# Side-chain replacements in a nanobody designed against glutathione S-transferase

The target is glutathione S-transferase from Novosphingobium sp. AP12.

Target sequence: MMQLLVPSWYPYQCLGRALDEMLGEPLARAPADANVAAEHVGEHWQFIALLDGGEPVLGTTAIGEALDRRYPTRRIIGIDPIGRAEVRAHVSRIEEMFWCLVMADMPDHPGFGRPLWNDGSGARERMLEEVPWRMDTIELFAAKRTTRFLSGELPSIADAFLAALLNTAAHQGIGPLLLRPSLQRWAAENGQGRPFTINT

Starting nanobody, numbered sequentially rather than by an antibody scheme: EVQLVESGGGQVETGGSLRLSCQASGSISSFFVMAWFRQRPGKEREFVATIFRRGGSTTYGSSVKGRFTISRDNAKSTVYLQMNSLKPEDTAVYYCYANKGRSSSWGQGTQVTVSS

A model of the two together, with the target as the first chain:
């Protein structure tokens, strides 16, 4: 039975919701019990995980591949080699930006702790300085699309991560800094519950 | 909460210049980032420029790069937007934005009108 392990931490809650919205139906949730989580992914799990009767699936693209195998007509990871490469490229750029937001907002958490965040002035700002140029790059490639979604007429894992990115930024109070013209069109078309809910 | 007040808007001819100011009610040295946005008639609010506290690094929207310059003066608690080579499509309400942690503040906006 396919189940999603979703940490209580806000960025991963955003991703879990975006996956549900991409699919048009909620994925079953694994119990949030710490013993069950540690049994499957270890005590340091800070990422969403897909459980499907075997080893836990971690990582954005890996979850997308597993969902694509389960829902082959949804085109979750693209249709052909070029389309699949395009989806993976979008995911790579979006996930790197998502990581910057995670790091900017998590100075003292286990597994992410760094001495620099103890000074209160340097590391968070350094991560946020990545926002403008990384968003320009995401925008550049989003602007090349000729389809409703980033890579096709159906939402892919790249679209789910874009929704999660924008909602995470909104929660951090920096949502406006991520918006660009093509991404605003994407959000207007796809972020009014069709399928995603985007709070900016 | 810190209040932001924009000023310096007005009417100017194509090719002209304006300097917008954003006065904060408290110290701006505590904000991680300050920015200018604009909302053109019938359009969504869009990014114009940012300035970060650390290192003073700046970024610009593609439509204004090379023409607009954002700067800050911590002693005066003020952020500026120097707008040169203005075009009719720069006509908009310009908003000042500031972020510290999960808190953000917006100004009320100042109108800029660029006439042909």
């Amino acid at each position: 039975m396919m189940q999603l392990l979703v940490p209580s931490w806000y960025p991963y809650q955003c991703l879990g919701r975006a996956l549900d919205e991409m699919l048009g139906e909620p994925l079953a949730r694994a119990p949030a019990d710490a013993n069950v989580a540690a049994e499957h992914v270890g005590e340091h799990w800070q990422f969403i995980a897909l459980l499907d009767g075997g080893e836990p699936v971690l990582g954005t693209t890996a979850i997308g591949e597993a969902l694509d195998r389960r829902y082959p007509t949804r085109r979750i990871i693209g249709i052909d080699p070029i389309g699949r490469a395009e989806v993976r490229a979008h995911v790579s750029r979006i996930e790197e930006m998502f990581w910057c937001l995670v790091m900017a907002d998590m100075p003292d958490h286990p597994g992410f702790g760094r001495p620099l965040w103890n000074d209160g002035s340097g590391a968070r700002e350094r991560m946020l300085e990545e926002v403008p140029w990384r968003m320009d790059t995401i925008e550049l490639f989003a602007a090349k699309r000729t389809t409703r979604f980033l890579s096709g007429e159906l939402p892919s894992i790249a679209d789910a991560f874009l929704a999660a990115l924008l909602n995470t930024a909104a929660h951090q109070g920096i949502g406006p800094l991520l918006l660009r013209p093509s991404l605003q069109r994407w959000a207007a078309e796809n972020g009014q519950g069709r399928p995603f809910t985007i709070n900016t | 909460e810190v209040q932001l007040v924009e000023s310096g808007g007005g009417q100017v001819e194509t090719g002209g210049s304006l300097r917008l100011s954003c006065q904060a009610s408290g110290s701006i040295s505590s904000f991680f980032v300050m920015a200018w946005f604009r909302q053109r008639p019938g359009k969504e609010r869009e990014f114009v420029a940012t300035i970060f506290r650390r290192g003073g690094s700046t970024t610009y929207g593609s439509s204004v790069k090379g023409r607009f310059t954002i700067s800050r003066d911590n002693a005066k608690s003020t952020v500026y937007l120097q707008m040169n080579s203005l075009k009719p499509e720069d006509t908009a309400v310009y908003y000042c934005y500031a972020n510290k942690g999960r808190s953000s503040s917006w100004g009320q906006g100042t109108q800029v009108t660029v006439s042909s």

All structures and effects on binding described here are computed predictions, not measurements.

Step 1. The replacements Asn99→Asp and Gly101→His are made together in the binder's CDR3. Asn99 hydrogen-bonds to the backbone of target Gly173, and Gly101 grazes target Gln172. Introduced into the binder, the pair gives a predicted affinity that is severely compromised, and the starting design remains the current lead. The variant cannot be placed reliably on the target, so its contacts offer no explanation, and neither replacement can be blamed alone.

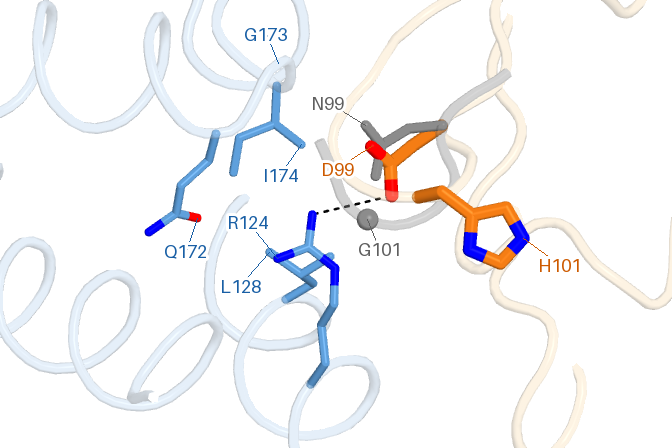
Asn99→Asp and Gly101→His, with old side chains in gray, new ones in orange, and target residues including Gln172 and Gly173 in blue. Here and below, any dashes link polar atoms that lie close in one sampled model; some don't hold up in repeat predictions, and the text doesn't count them.

Step 2. Phe32→Glu alters a CDR1 residue that rests against target Arg124, Glu125 and Leu128. Should the binder carry this replacement, its affinity is expected to rise, and the variant becomes the current lead. Glu32 still lies against Arg124 and Glu125 and adds a salt bridge to Arg124, while binder Val33 takes up the contact with Leu128. Pairing with the arginine's positive charge probably offers more than the aromatic ring does.

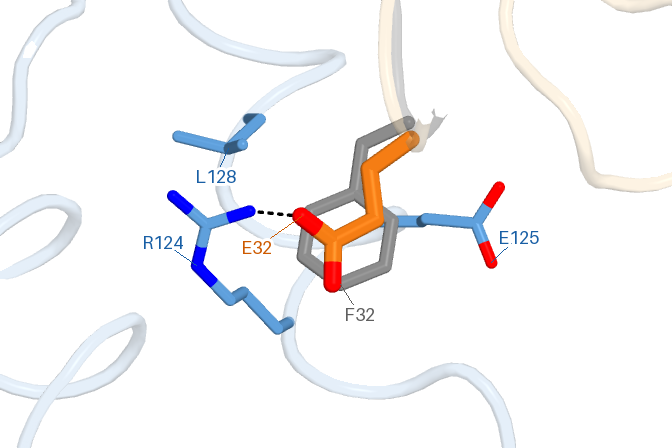
Phe32→Glu beside target Arg124, Glu125 and Leu128.

Step 3. Asn99→Asp is now made alone. In the current lead, Asn99 bonds to the backbone of target Gly173 and touches target Ile174. The sequence containing Asp99 is modelled to bind more loosely and is set aside. The aspartate forms a salt bridge with target Arg124 but gives up both earlier contacts, and binder Arg102 loses a hydrogen bond to target His171. A carboxylate cannot donate a hydrogen bond to a backbone carbonyl as an amide can, and the new charge pair apparently fails to compensate.

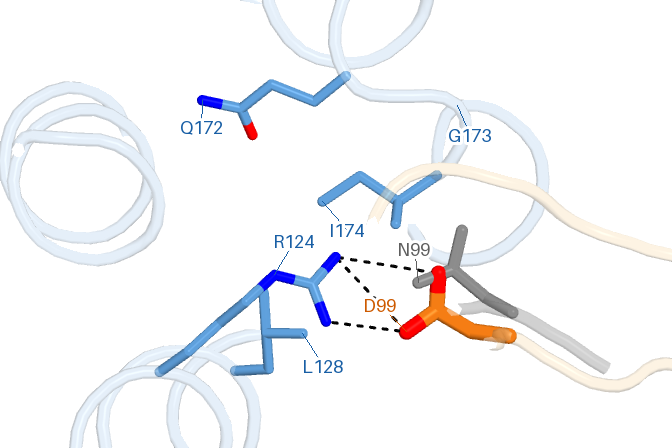
Asn99→Asp with target Arg124, Gly173 and Ile174.

Step 4. Phe52→Trp enlarges a CDR2 ring that sits on target Leu128, Glu129 and Pro132, all in a helix. The replacement is evaluated for its effect on binding, and the computed call is strongly unfavorable, so Phe52 stays. Trp52 keeps Leu128 and Glu129 but misses Pro132, and binder Val33 parts from target Leu128 and Leu177. The larger ring seems to fit poorly and disturb the packing nearby.

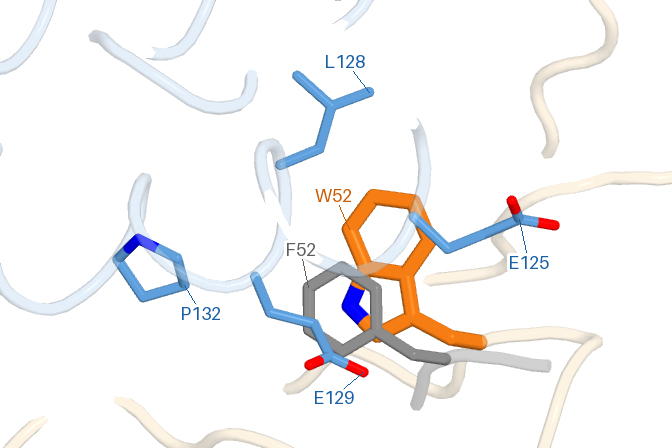
Phe52→Trp with target Leu128, Glu129 and Pro132.

Step 5. Arg53→Gln and Gly55→Ser are combined in CDR2. Arg53 meets target Glu125 through packing, a salt bridge and a hydrogen bond from its own backbone, whereas Gly55 has no consistent partner. Per the model, the pair probably enhances recognition of the target, and both join Glu32 in the current lead. Gln53 retains only the backbone bond, Ser55 hydrogen-bonds to target Glu129 in place of binder Ser57, and binder Arg54 reaches target Ser121 and Gly122. These gains may outweigh the lost salt bridge, although the two contributions cannot be separated.

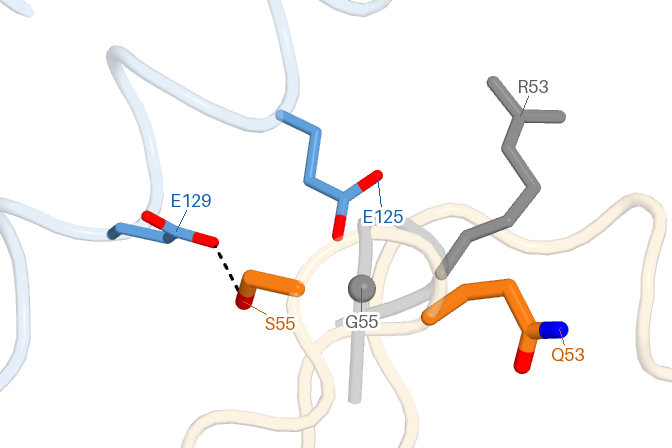
Arg53→Gln and Gly55→Ser with target Glu125 and Glu129.

Step 6. Lys100→Leu and Gly101→Ala change neighbors in CDR3. Lys100 only brushes target Arg124, to which the backbone of Gly101 is hydrogen-bonded. Due to these replacements, the predicted interaction is undermined, and neither is kept. Leu100 finds no lasting contact and Ala101 preserves the backbone bond, but binder Asn99 loses the hydrogen bond it makes to Arg124 in the current lead. Either replacement could have shifted the loop.

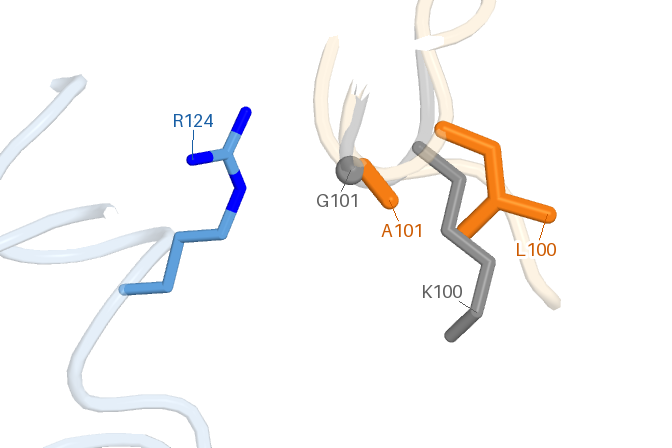
Lys100→Leu and Gly101→Ala near target Arg124.

Step 7. Arg54→Trp and Ser55→Phe place two aromatic rings in CDR2. Arg54 bonds to the backbone of target Gly120 and Ser121 and lies on Gly122, while Ser55 bonds to target Glu129. Introduced into the binder, the pair gives a modelled affinity that is greatly compromised, and the current lead stands. Between them the rings cover target Ser121, Gly122, Glu125, Arg126 and Glu129, but the hydrogen bonds of the old side chains disappear. Bulk appears to be a poor substitute for hydrogen bonding on this polar surface.

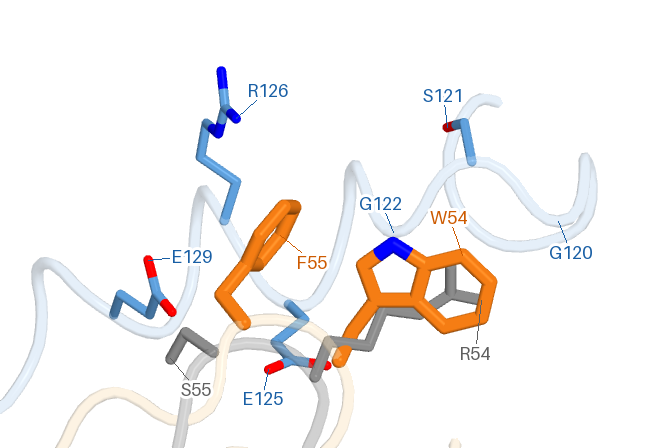
Arg54→Trp and Ser55→Phe with target Gly120, Ser121, Gly122, Glu125, Arg126 and Glu129.

Step 8. Asn99→Thr accompanies Arg102→Tyr in CDR3. Asn99 bonds to target Arg124 and Gly173, while Arg102 forms a salt bridge with target Asp105 and leans on Gln172. Should the binder carry both, its affinity is predicted to fall, so they are dropped. Thr99 merely skims target Gly173 and Ile174, and Tyr102 touches both of the arginine's partners but holds Asp105 by a hydrogen bond without charge pairing. The loss of the amide, the charge or both may be responsible.

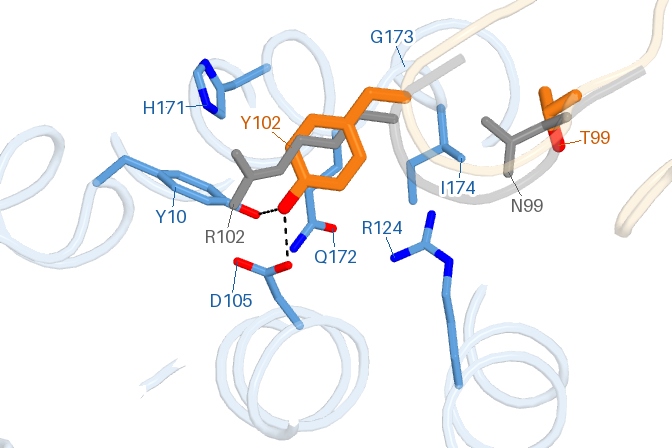
Asn99→Thr and Arg102→Tyr with target Asp105, Arg124, Gln172 and Gly173.

Step 9. Phe52→Asp puts an acid in place of the CDR2 ring, which now contacts target Glu125, Leu128, Glu129 and Pro132. The sequence containing it is predicted to bind far more loosely and is discarded. No dependable binding arrangement emerges. Plausibly, aspartate both removes nonpolar packing and brings a negative charge close to two target glutamates.

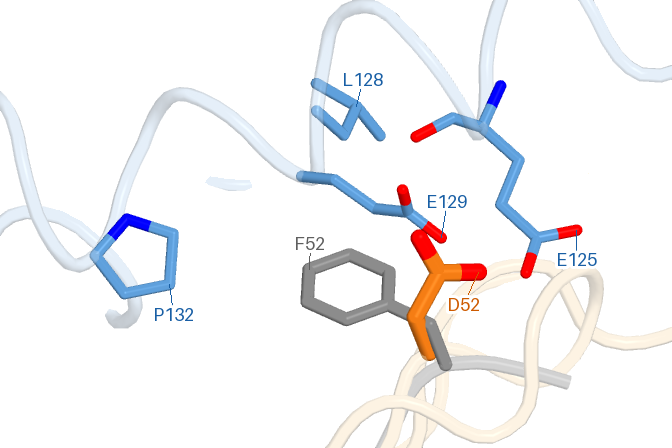
Phe52→Asp, overlaid on the earlier design's pose, with target Glu125, Leu128, Glu129 and Pro132.

Step 10. Tyr97→Ser and Asn99→Leu replace two CDR3 residues that bond to the backbone of target Gly173. Tyr97 also lies against target Pro176 and Leu177, and Asn99 bonds to target Arg124. The pair is evaluated for its effect on binding, and the predicted call is very unfavorable, leaving the current lead unchanged. Ser97 makes no stable contact, while Leu99 settles against Pro176 and Leu177. That packing probably cannot make up for the missing ring and hydrogen bonds.

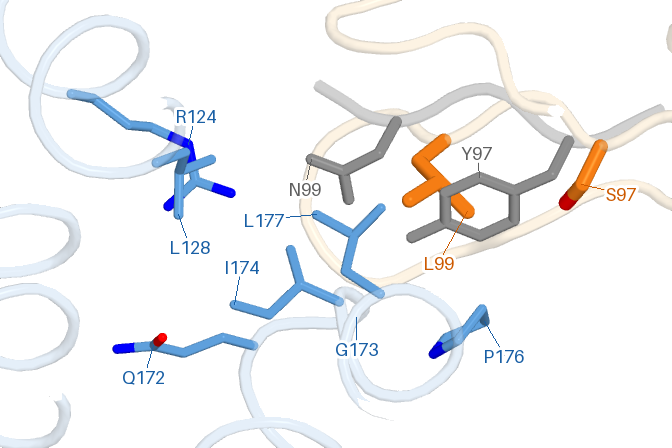
Tyr97→Ser and Asn99→Leu with target Arg124, Gly173, Pro176 and Leu177.

Step 11. Glu32→Tyr returns an aromatic ring to the CDR1 position that pairs with target Arg124 and touches Glu125. Per the model, this probably impairs recognition of the target, and Glu32 is retained. Tyr32 touches target Arg124, Glu125 and Leu128 as the original phenylalanine does, but Arg124 loses both the salt bridge and its bond to binder Asn99. With two aromatic residues now trailing glutamate, charge is the likely advantage here.

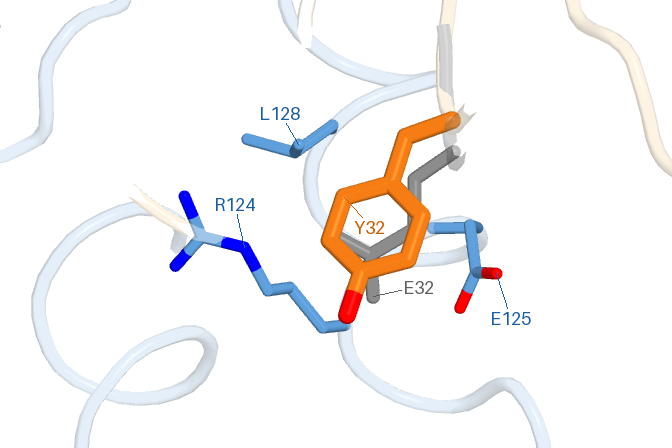
Glu32→Tyr beside target Arg124, Glu125 and Leu128.

Step 12. Phe52→Thr substitutes a small polar side chain for the CDR2 ring spanning target Glu125, Leu128, Glu129 and Pro132. Due to this replacement, the computed interaction is badly undermined, and the variant is rejected. Thr52 touches and hydrogen-bonds to Glu129 but leaves the other three. Since larger, acidic and small polar residues all fare much worse, the site seems to need the size and nonpolar face of phenylalanine.

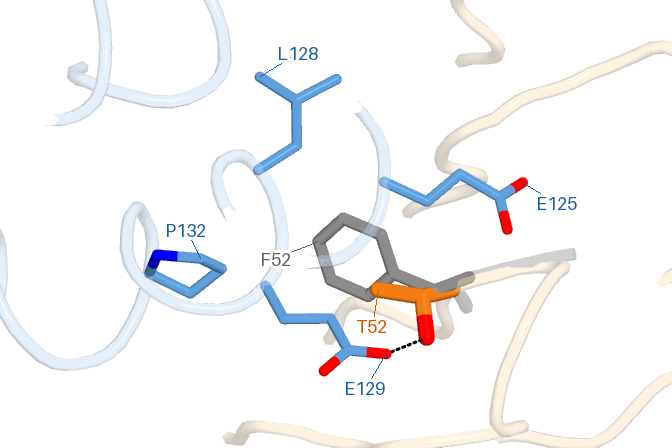
Phe52→Thr with target Glu125, Leu128, Glu129 and Pro132.

Step 13. Ser104→Arg lengthens a CDR3 residue in marginal contact with target Gly173. Introduced into the binder, it gives an expected affinity that is compromised, so Ser104 remains. Arg104 presses on Gly173, but target Glu125 loses its contacts with binder Phe52 and Gln53 and lies near the like charge of binder Glu32. The long side chain may nudge the whole binder out of register.

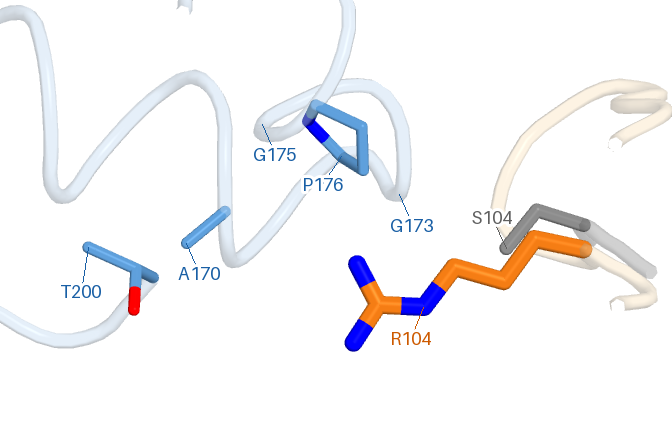
Ser104→Arg with target Ala170, Gly173 and Pro176.

Step 14. Arg54→Ser shortens the CDR2 side chain that reaches the target loop at Gly120, Ser121 and Gly122. Should the binder carry it, its modelled affinity will fall, and Arg54 is therefore kept. Ser54 preserves a backbone bond to target Glu125 and adds a side-chain bond to it, but no longer touches the loop. As in step 7, losing the arginine's bonds to the loop backbone is a likely cost.

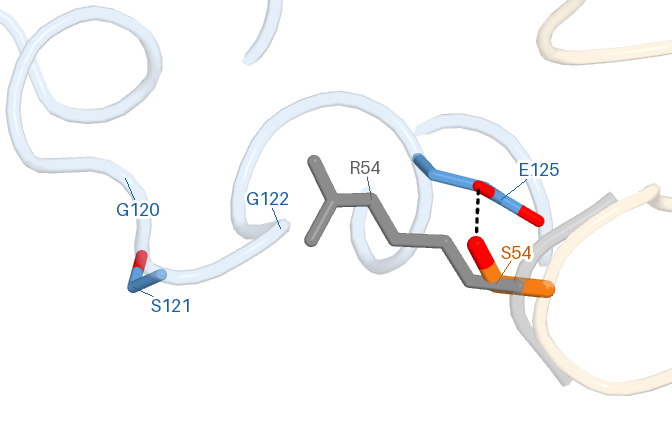
Arg54→Ser with target Gly120, Ser121, Gly122 and Glu125.

Step 15. Ala35→Leu enlarges a residue at the end of CDR1 that scarcely reaches target Leu177. The sequence containing it is predicted to bind more tightly and becomes the current lead. Leu35 nestles against target Pro176 and Leu177. In the binder framework, Phe47 gains contact with target Leu177 and Leu179, and Arg45 with Leu179, while binder Val33 and Phe37 release Leu177. Leucine probably fills space over this hydrophobic patch that alanine leaves open.

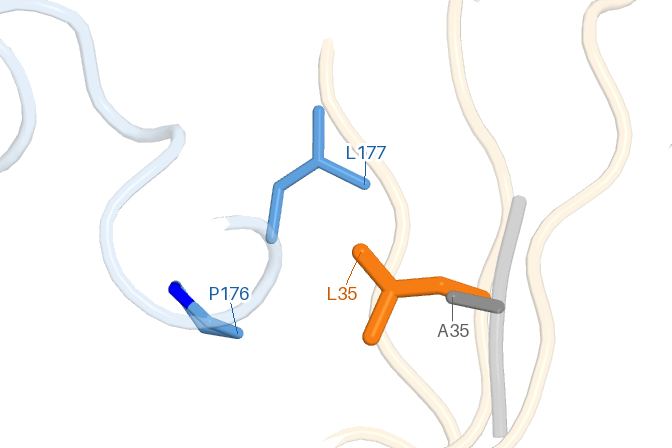
Ala35→Leu with target Pro176 and Leu177.

The best design overall carries Phe32→Glu, Ala35→Leu, Arg53→Gln and Gly55→Ser. Its predicted binding is far better than that of the starting nanobody, and its interface is modelled with confidence.

Final sequence: EVQLVESGGGQVETGGSLRLSCQASGSISSFEVMLWFRQRPGKEREFVATIFQRSGSTTYGSSVKGRFTISRDNAKSTVYLQMNSLKPEDTAVYYCYANKGRSSSWGQGTQVTVSS

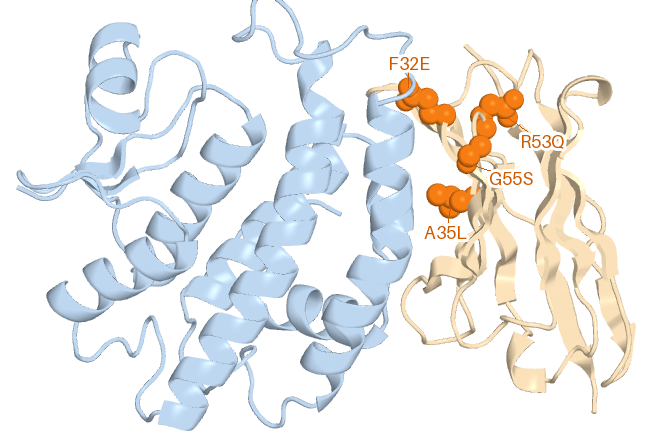
The whole final complex, with the target in pale blue, the binder in pale orange and side chains that differ from the start as orange spheres.

The predictions favor a binder that combines fitted nonpolar packing with specific polar bonds. On the binder, phenylalanine at 52 covers target Leu128 and Pro132, while leucine at 35, with Phe37, Phe47 and Tyr97, covers the patch formed by target Pro176, Leu177 and Leu179. Glutamate at 32 pairs with target Arg124, arginine at 54 reaches the target backbone around Gly120, and asparagine at 99 links target Arg124 to the Gly173 backbone. Binder Gln53, Ser55, Tyr97 and Arg102 are also favored, though only on the evidence of paired replacements. The predictions disfavor resizing or charging position 52, aromatic rings at 32 or at 54 and 55 together, serine at 54, aspartate at 99 and arginine at 104. New contacts tend not to help when they cost hydrogen bonds to the target's loop backbones.